Designing a minibinder against a PAAR domain-containing protein

We start with a largely helical minibinder of 94 residues that has no settled way of sitting on its target, a PAAR domain-containing protein from Betaproteobacteria. Every structure here is predicted, and every binding outcome is computed from the modelled interface rather than measured.

Here is the target: MSRAIICVGDTTTHGGQVLEGDGQILVLGRAVARVGDRVRCPKCKGVYVIVEGDPKLSALNGQNIALEGMQTSCGARLISSQTNAKCD

And here is the starting design: DEDDRREIERIKKSLRLFVVILKSLLRQNGKFSRRRRRRIRRFIREIERILRAFERRENEKSVRTIRAIFDRVRAKVAKLIKADRVIEILVKKD

Each mutant is built on the running best and compared with it. Edits are always in the binder, and I'll say so whenever a residue belongs to the target.

Our first mutant is L17S+S24K, and predicted binding is reduced. Both edits lie in the first helix, where a hydrophobic leucine becomes small and polar, and a serine becomes long and charged. Neither design docks convincingly, so contacts cannot explain the difference. We keep the starting design.

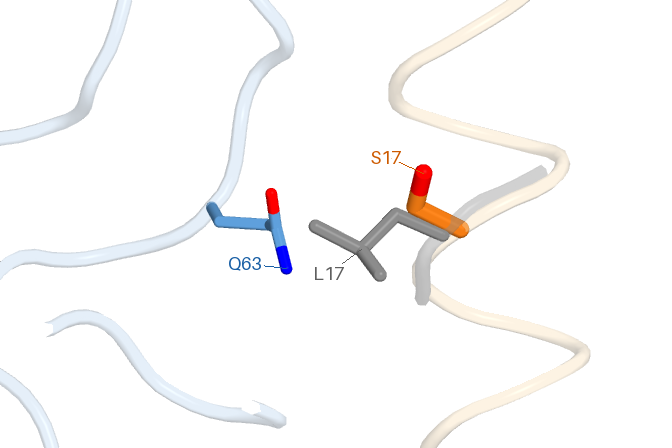
L17S is shown near target Q63 with the old binder overlaid on the new pose, the old side chain gray, the new one orange and the target blue. Here and below, any dashes link polar atoms that lie close in one sampled model; a bond that most other predictions lack is treated as absent in the text.

Now take S14V+V86N, which comes out far ahead in the prediction. A defined pose appears. In the first helix, V14 rests against target S58 and L60, and valine plausibly suits that leucine better than a polar serine does. In a loop toward the binder's tail, N86 touches target L28 and forms a backbone-to-backbone hydrogen bond with it. That bond needs no particular side chain, and we cannot divide the credit. Both edits go into the running best.

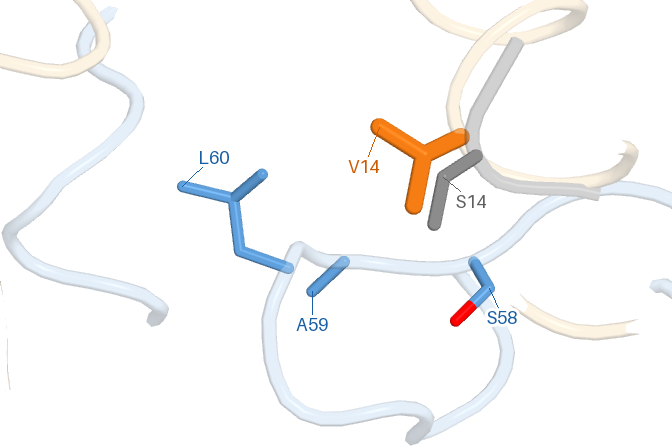
S14V is shown beside target S58, A59 and L60.

With R10Q+R27M+R74K+L90Y, the predicted effect is negative. Q10 hydrogen-bonds along the target's S58 to L60 loop but gives up arginine's contact with target G62. M27 still touches target N84, though its side chain cannot donate the old hydrogen bond. In the third helix, K74 lets go of target L60, and in the tail, Y90 leans on target Q24 without the earlier backbone bond. These losses may outweigh the contacts gained, and we carry nothing forward.

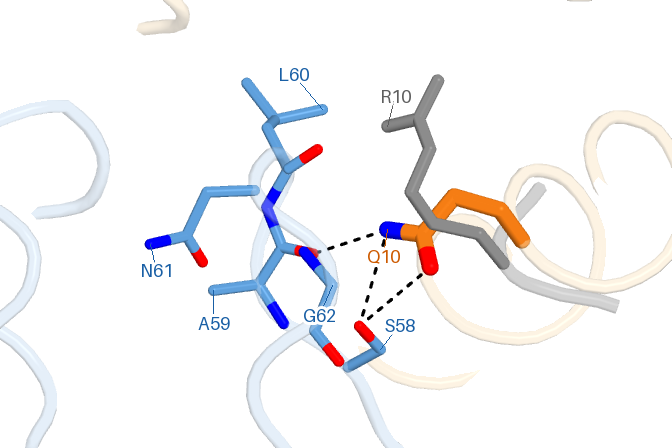
R10Q is shown with the target loop from S58 to G62.

Next, R16M+R27M+N86Y+K92R scores far below the running best. The binder no longer finds a reliable pose. R16 and R27 in the first helix had been hydrogen-bonding to the backbone of target K56 and N84, respectively, a job that methionine's side chain cannot do. That may be the cost, although the bulkier tyrosine beside target L28 or the edit beside target Q24 could also contribute.

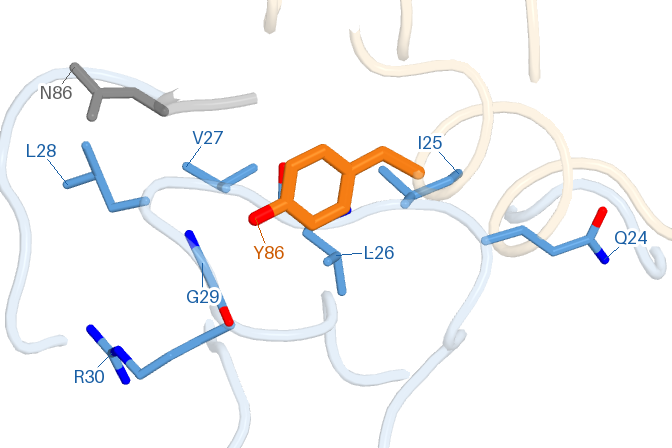
N86Y is overlaid on the earlier pose, alongside target Q24 through R30.

What about K13L+I89M? Predicted binding is sharply reduced, and the placement again becomes uncertain. K13 in the first helix had been lying along target P55 through S58 and hydrogen-bonding to the backbone of target P55. Leucine has neither lysine's reach nor its polar tip. Since I89, in the binder's strand, only grazed the target, the lysine is the likelier loss.

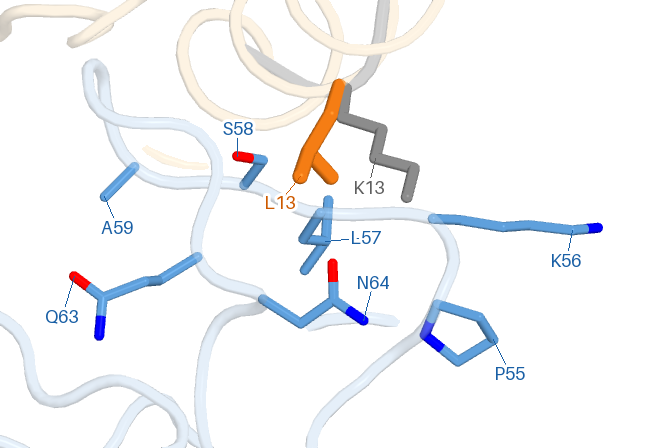
K13L is overlaid on the earlier pose, near target P55 through A59, Q63 and N64.

For E88Q+L90K, predicted binding is improved. Q88 in the strand keeps the same backbone pairing and contact with target L26. K90 keeps the backbone bond to target Q24 and now also lies against that residue, while binder R74 gains a hydrogen bond to it. Lysine may suit this polar neighbour better than leucine, though both edits also make the tail more positive. We keep the pair.

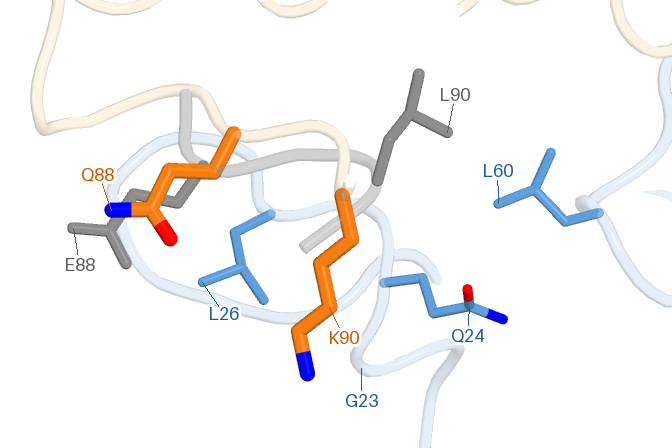
E88Q and L90K are shown with target G23, Q24, L26 and L60.

The mutant L17N+V20I falls far behind in the prediction, with no dependable pose. L17 had been nestling against target I65, while V20, a helical turn away, only brushed the surface. Putting a polar amide against an isoleucine probably spoils a hydrophobic contact. Adding a carbon at position 20 is chemically much milder, but this pair does not separate the effects.

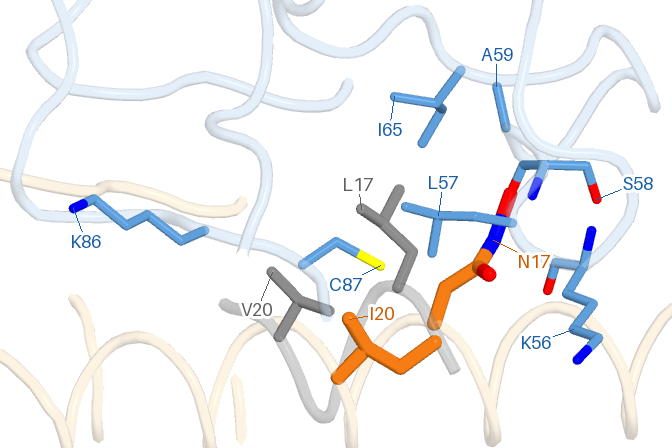
L17N and V20I are shown with target K56 through A59, I65, K86 and C87.

Moving to R74L+I89F, we find that predicted binding is reduced. The phenylalanine reaches target I25 and L60, where isoleucine made only glancing contact with the target. Meanwhile, the shorter L74 loses arginine's hydrogen bond to target Q24 and most of its contact with target L60. One reading is that the loss at position 74 outweighs whatever the ring adds.

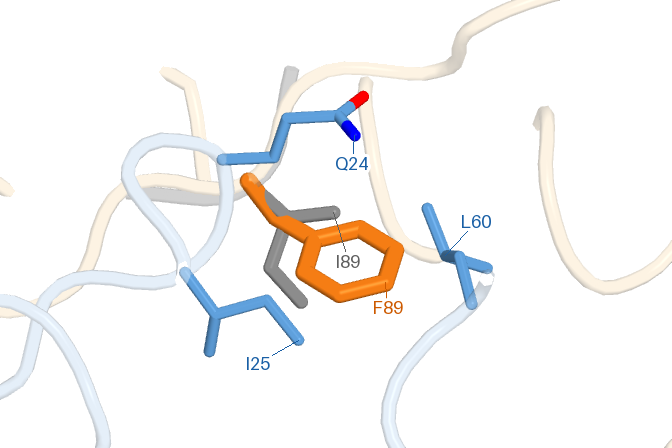
I89F is shown beside target Q24, I25 and L60.

Now consider R10D+V20A+S24L+I89L. The predicted effect is strongly negative, and the binder has no clear placement. R10 had donated a hydrogen bond to the backbone of target L60, which a short, negative aspartate cannot do. S24 had sat against target N84 and A85, where leucine may be too large. Either could be responsible, and the edits at the lightly engaged positions 20 and 89 cannot be excluded.

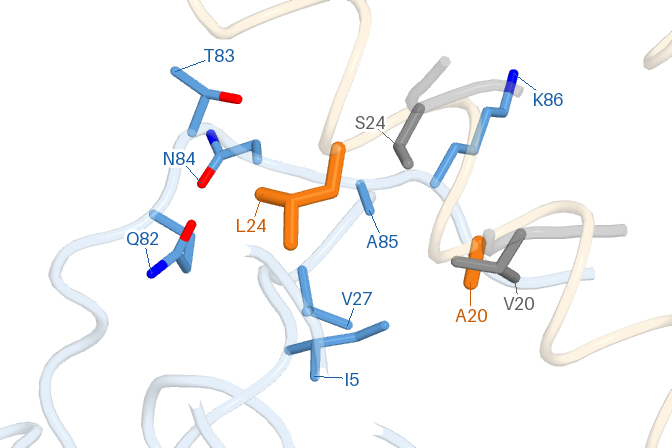
S24L and V20A are shown with target I5, V27 and Q82 through K86.

The combination V20I+N29T+R74L+V91Y scores below the running best. I20 settles against target L57, A85 and C87, more fully than valine did, while loop positions 29 and 91 make no lasting contact before or after. L74 again gives up the hold on target Q24 and most of L60. Both mutants carrying R74L have come out behind, so suspicion falls there, though it is not isolated.

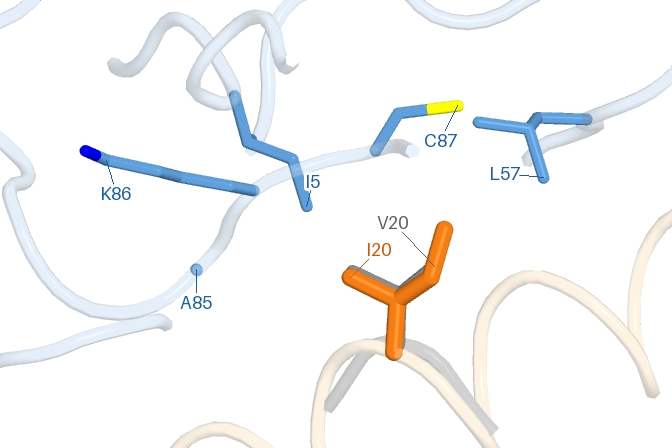
V20I is shown among target I5, L57, A85, K86 and C87.

Then we have I21L+E60G, which comes out ahead in the prediction. In the first helix, L21 brushes target I5, V27 and A85 as well as I25, the only one isoleucine reached. Position 60, in the second helix, has no sustained contact either way. Binder S24 and R27 trade contacts with target N84 for hydrogen bonds to the backbone of target K86. The helix may be seating a little differently, but the contacts give no firm explanation. Both edits are carried forward.

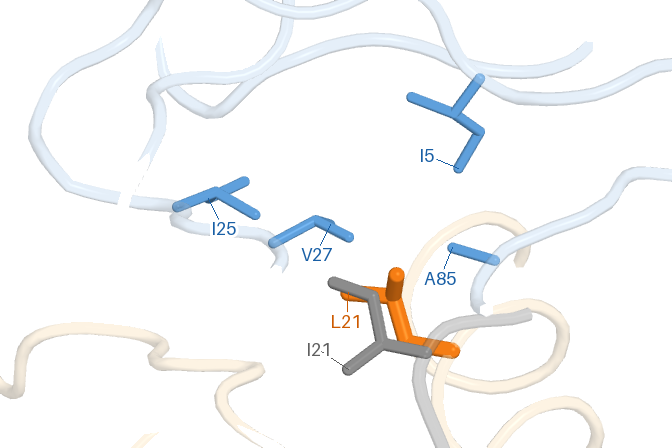
I21L is shown with target I5, I25, V27 and A85.

With Q28T+K92H, predicted binding is essentially unchanged. Threonine at the end of the first helix rests on target N84 just as glutamine did. In the tail, histidine gives up lysine's contact with target Q24, apparently at little cost. The running best stays as it is.

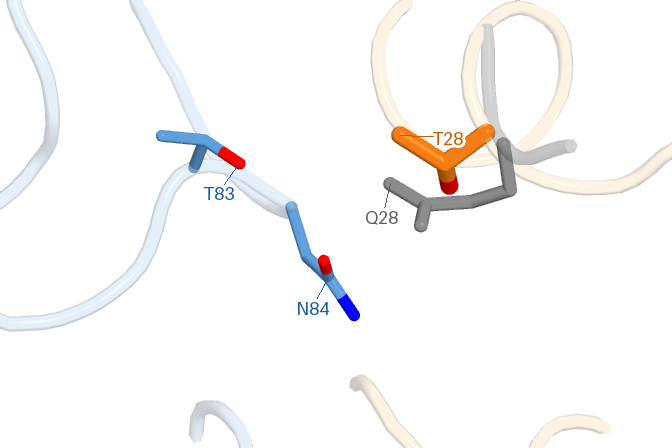
Q28T is shown beside target T83 and N84.

Next comes V20I+Q28T+I89F+V91L, and the predicted effect is positive. I20 adds target A85 and K86 to the L57 and C87 that valine contacts in the running best. F89 again reaches target I25 and L60, this time with R74 still in place. T28 stays on target N84, and L91 only skims target Q24. Some hydrogen bonds are lost elsewhere, so fuller hydrophobic packing at positions 20 and 89 is the likeliest explanation. We keep all four edits, and notice that three of them appeared in mutants we set aside: an edit cannot be judged from one combination.

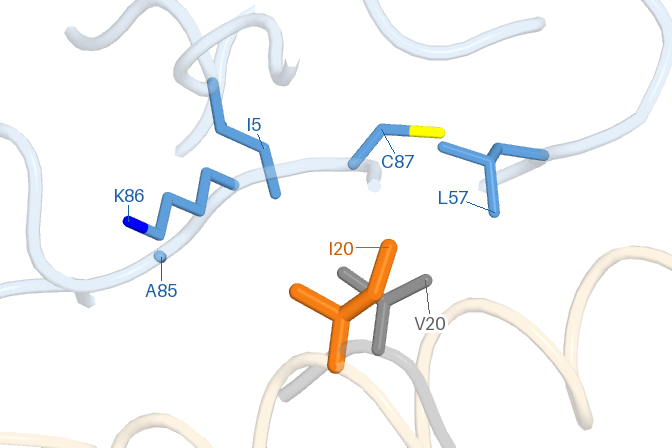
V20I is shown against target I5, L57 and A85 through C87.

How about L17W+I87V? It scores far below the running best. Tryptophan keeps leucine's contact with target I65 and adds target I5, I25 and V32. Yet along the same helix, R10, K13 and I20 lose their packing against target G62, P55 and A85, respectively, as though the large ring were levering the helix out of place. In the strand, the smaller V87 also loses most of its contact with target V27. A side chain can touch more of the target while the design as a whole fares worse.

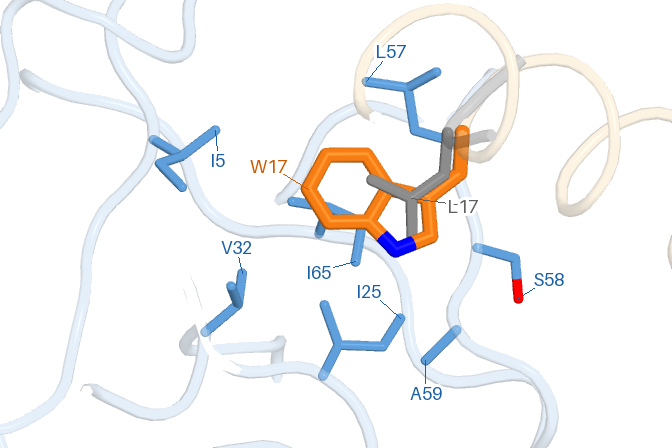
L17W is shown with target I5, I25, V32, L57 through A59 and I65.

For K90P+K92H, predicted binding is greatly reduced. Both tail positions let go of target Q24. K90 had held it through backbone hydrogen bonds, and proline has no backbone NH to donate and restricts the chain's shape. Nearby, I87 also comes off target V27. Since K92H was tolerated in an earlier mutant, the proline is the probable cause.

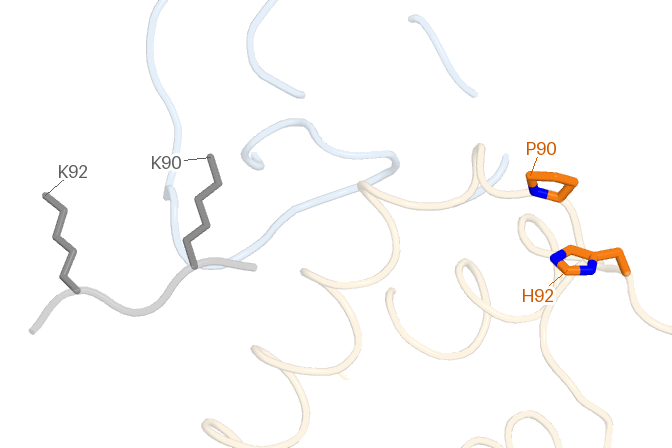
K90P and K92H are shown with the old binder overlaid on the new pose, with no target residue near enough to be drawn.

Back in the first helix, R10Q+K13F comes out far behind in the prediction, and the pose becomes unreliable. R10 and K13 had been hydrogen-bonding to the backbone of target L60 and P55, respectively. An earlier mutant with Q10 still docked, whereas both mutants with a hydrophobic residue at position 13 have lost their placement. That points toward lysine's slender chain and polar tip as important along this loop.

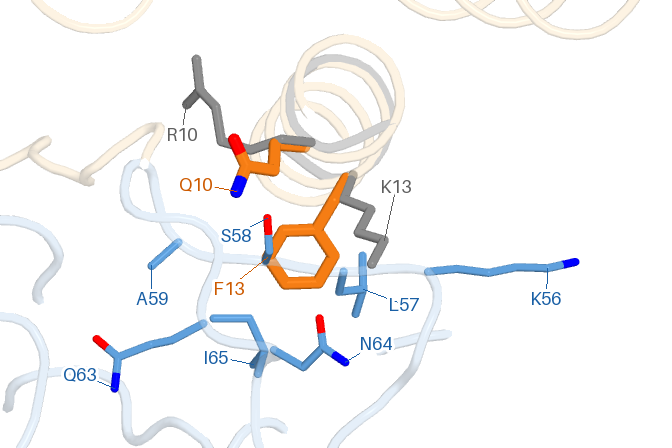
K13F and R10Q are overlaid on the earlier pose, near target K56 through A59 and Q63 through I65.

Now take R27Y+F89W, whose predicted effect is strongly negative. Tyrosine loses arginine's hydrogen bond to the backbone of target N84 and hardly reaches that residue. Tryptophan meets the same target I25 and L60 as phenylalanine did, but binder L21 and F70 lose their respective contacts with them. The larger ring may be crowding out its neighbours, though either edit could account for the drop.

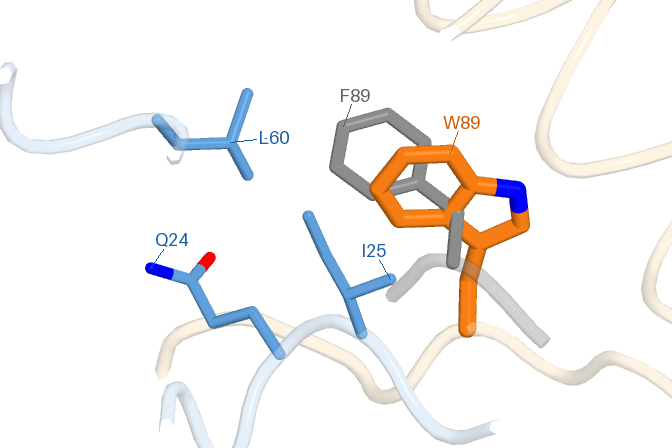
F89W is shown beside target Q24, I25 and L60.

The best design overall therefore carries S14V+V20I+I21L+Q28T+E60G+V86N+E88Q+I89F+L90K+V91L. It comes out far ahead of the start in the prediction, with a confidently modelled interface. Its first helix spans the target loops around L57 and A85, its strand pairs with the target from Q24 to L28, and its third helix rests on target L60.

Here is its sequence: DEDDRREIERIKKVLRLFVILLKSLLRTNGKFSRRRRRRIRRFIREIERILRAFERRENGKSVRTIRAIFDRVRAKVAKLIKADRNIQFKLKKD

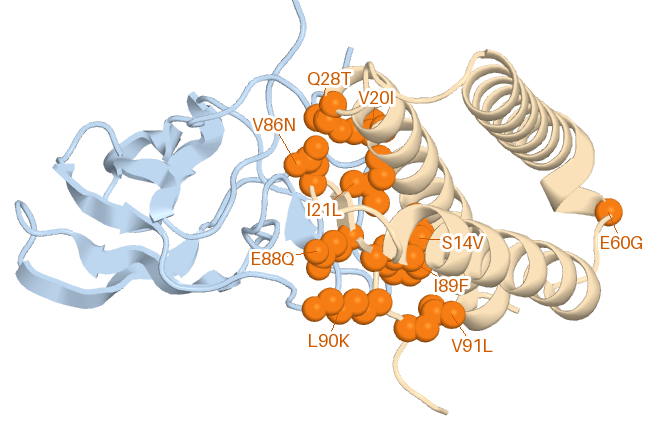
The whole final complex is shown with the target pale blue, the binder pale orange and the side chains that differ from the start as orange spheres.

So what does this target want from a binder? The edits always came in groups, so each preference is an inference. Along the first helix, the predictions favor medium-sized hydrophobic side chains: V14 against target L60, L17 against target I65, I20 between target L57 and C87, and L21 against target I25. Around them, they favor long, positive hydrogen-bond donors, R10, K13, R16 and R27, reaching the backbone of the target's loops, with a small serine at position 24.

In the tail, the predictions favor an extended backbone that lets binder positions 86, 88 and 90 pair with target L28, L26 and Q24. Between those positions, I87 covers target V27, and F89 meets target I25 and joins F70 and R74 around target L60. What they disfavor is a polar or very bulky residue at position 17, hydrophobic replacements for the lysine and arginines at positions 13, 16, 27 and 74, a ring larger than phenylalanine at 89, and a proline at 90 that interrupts the backbone pairing.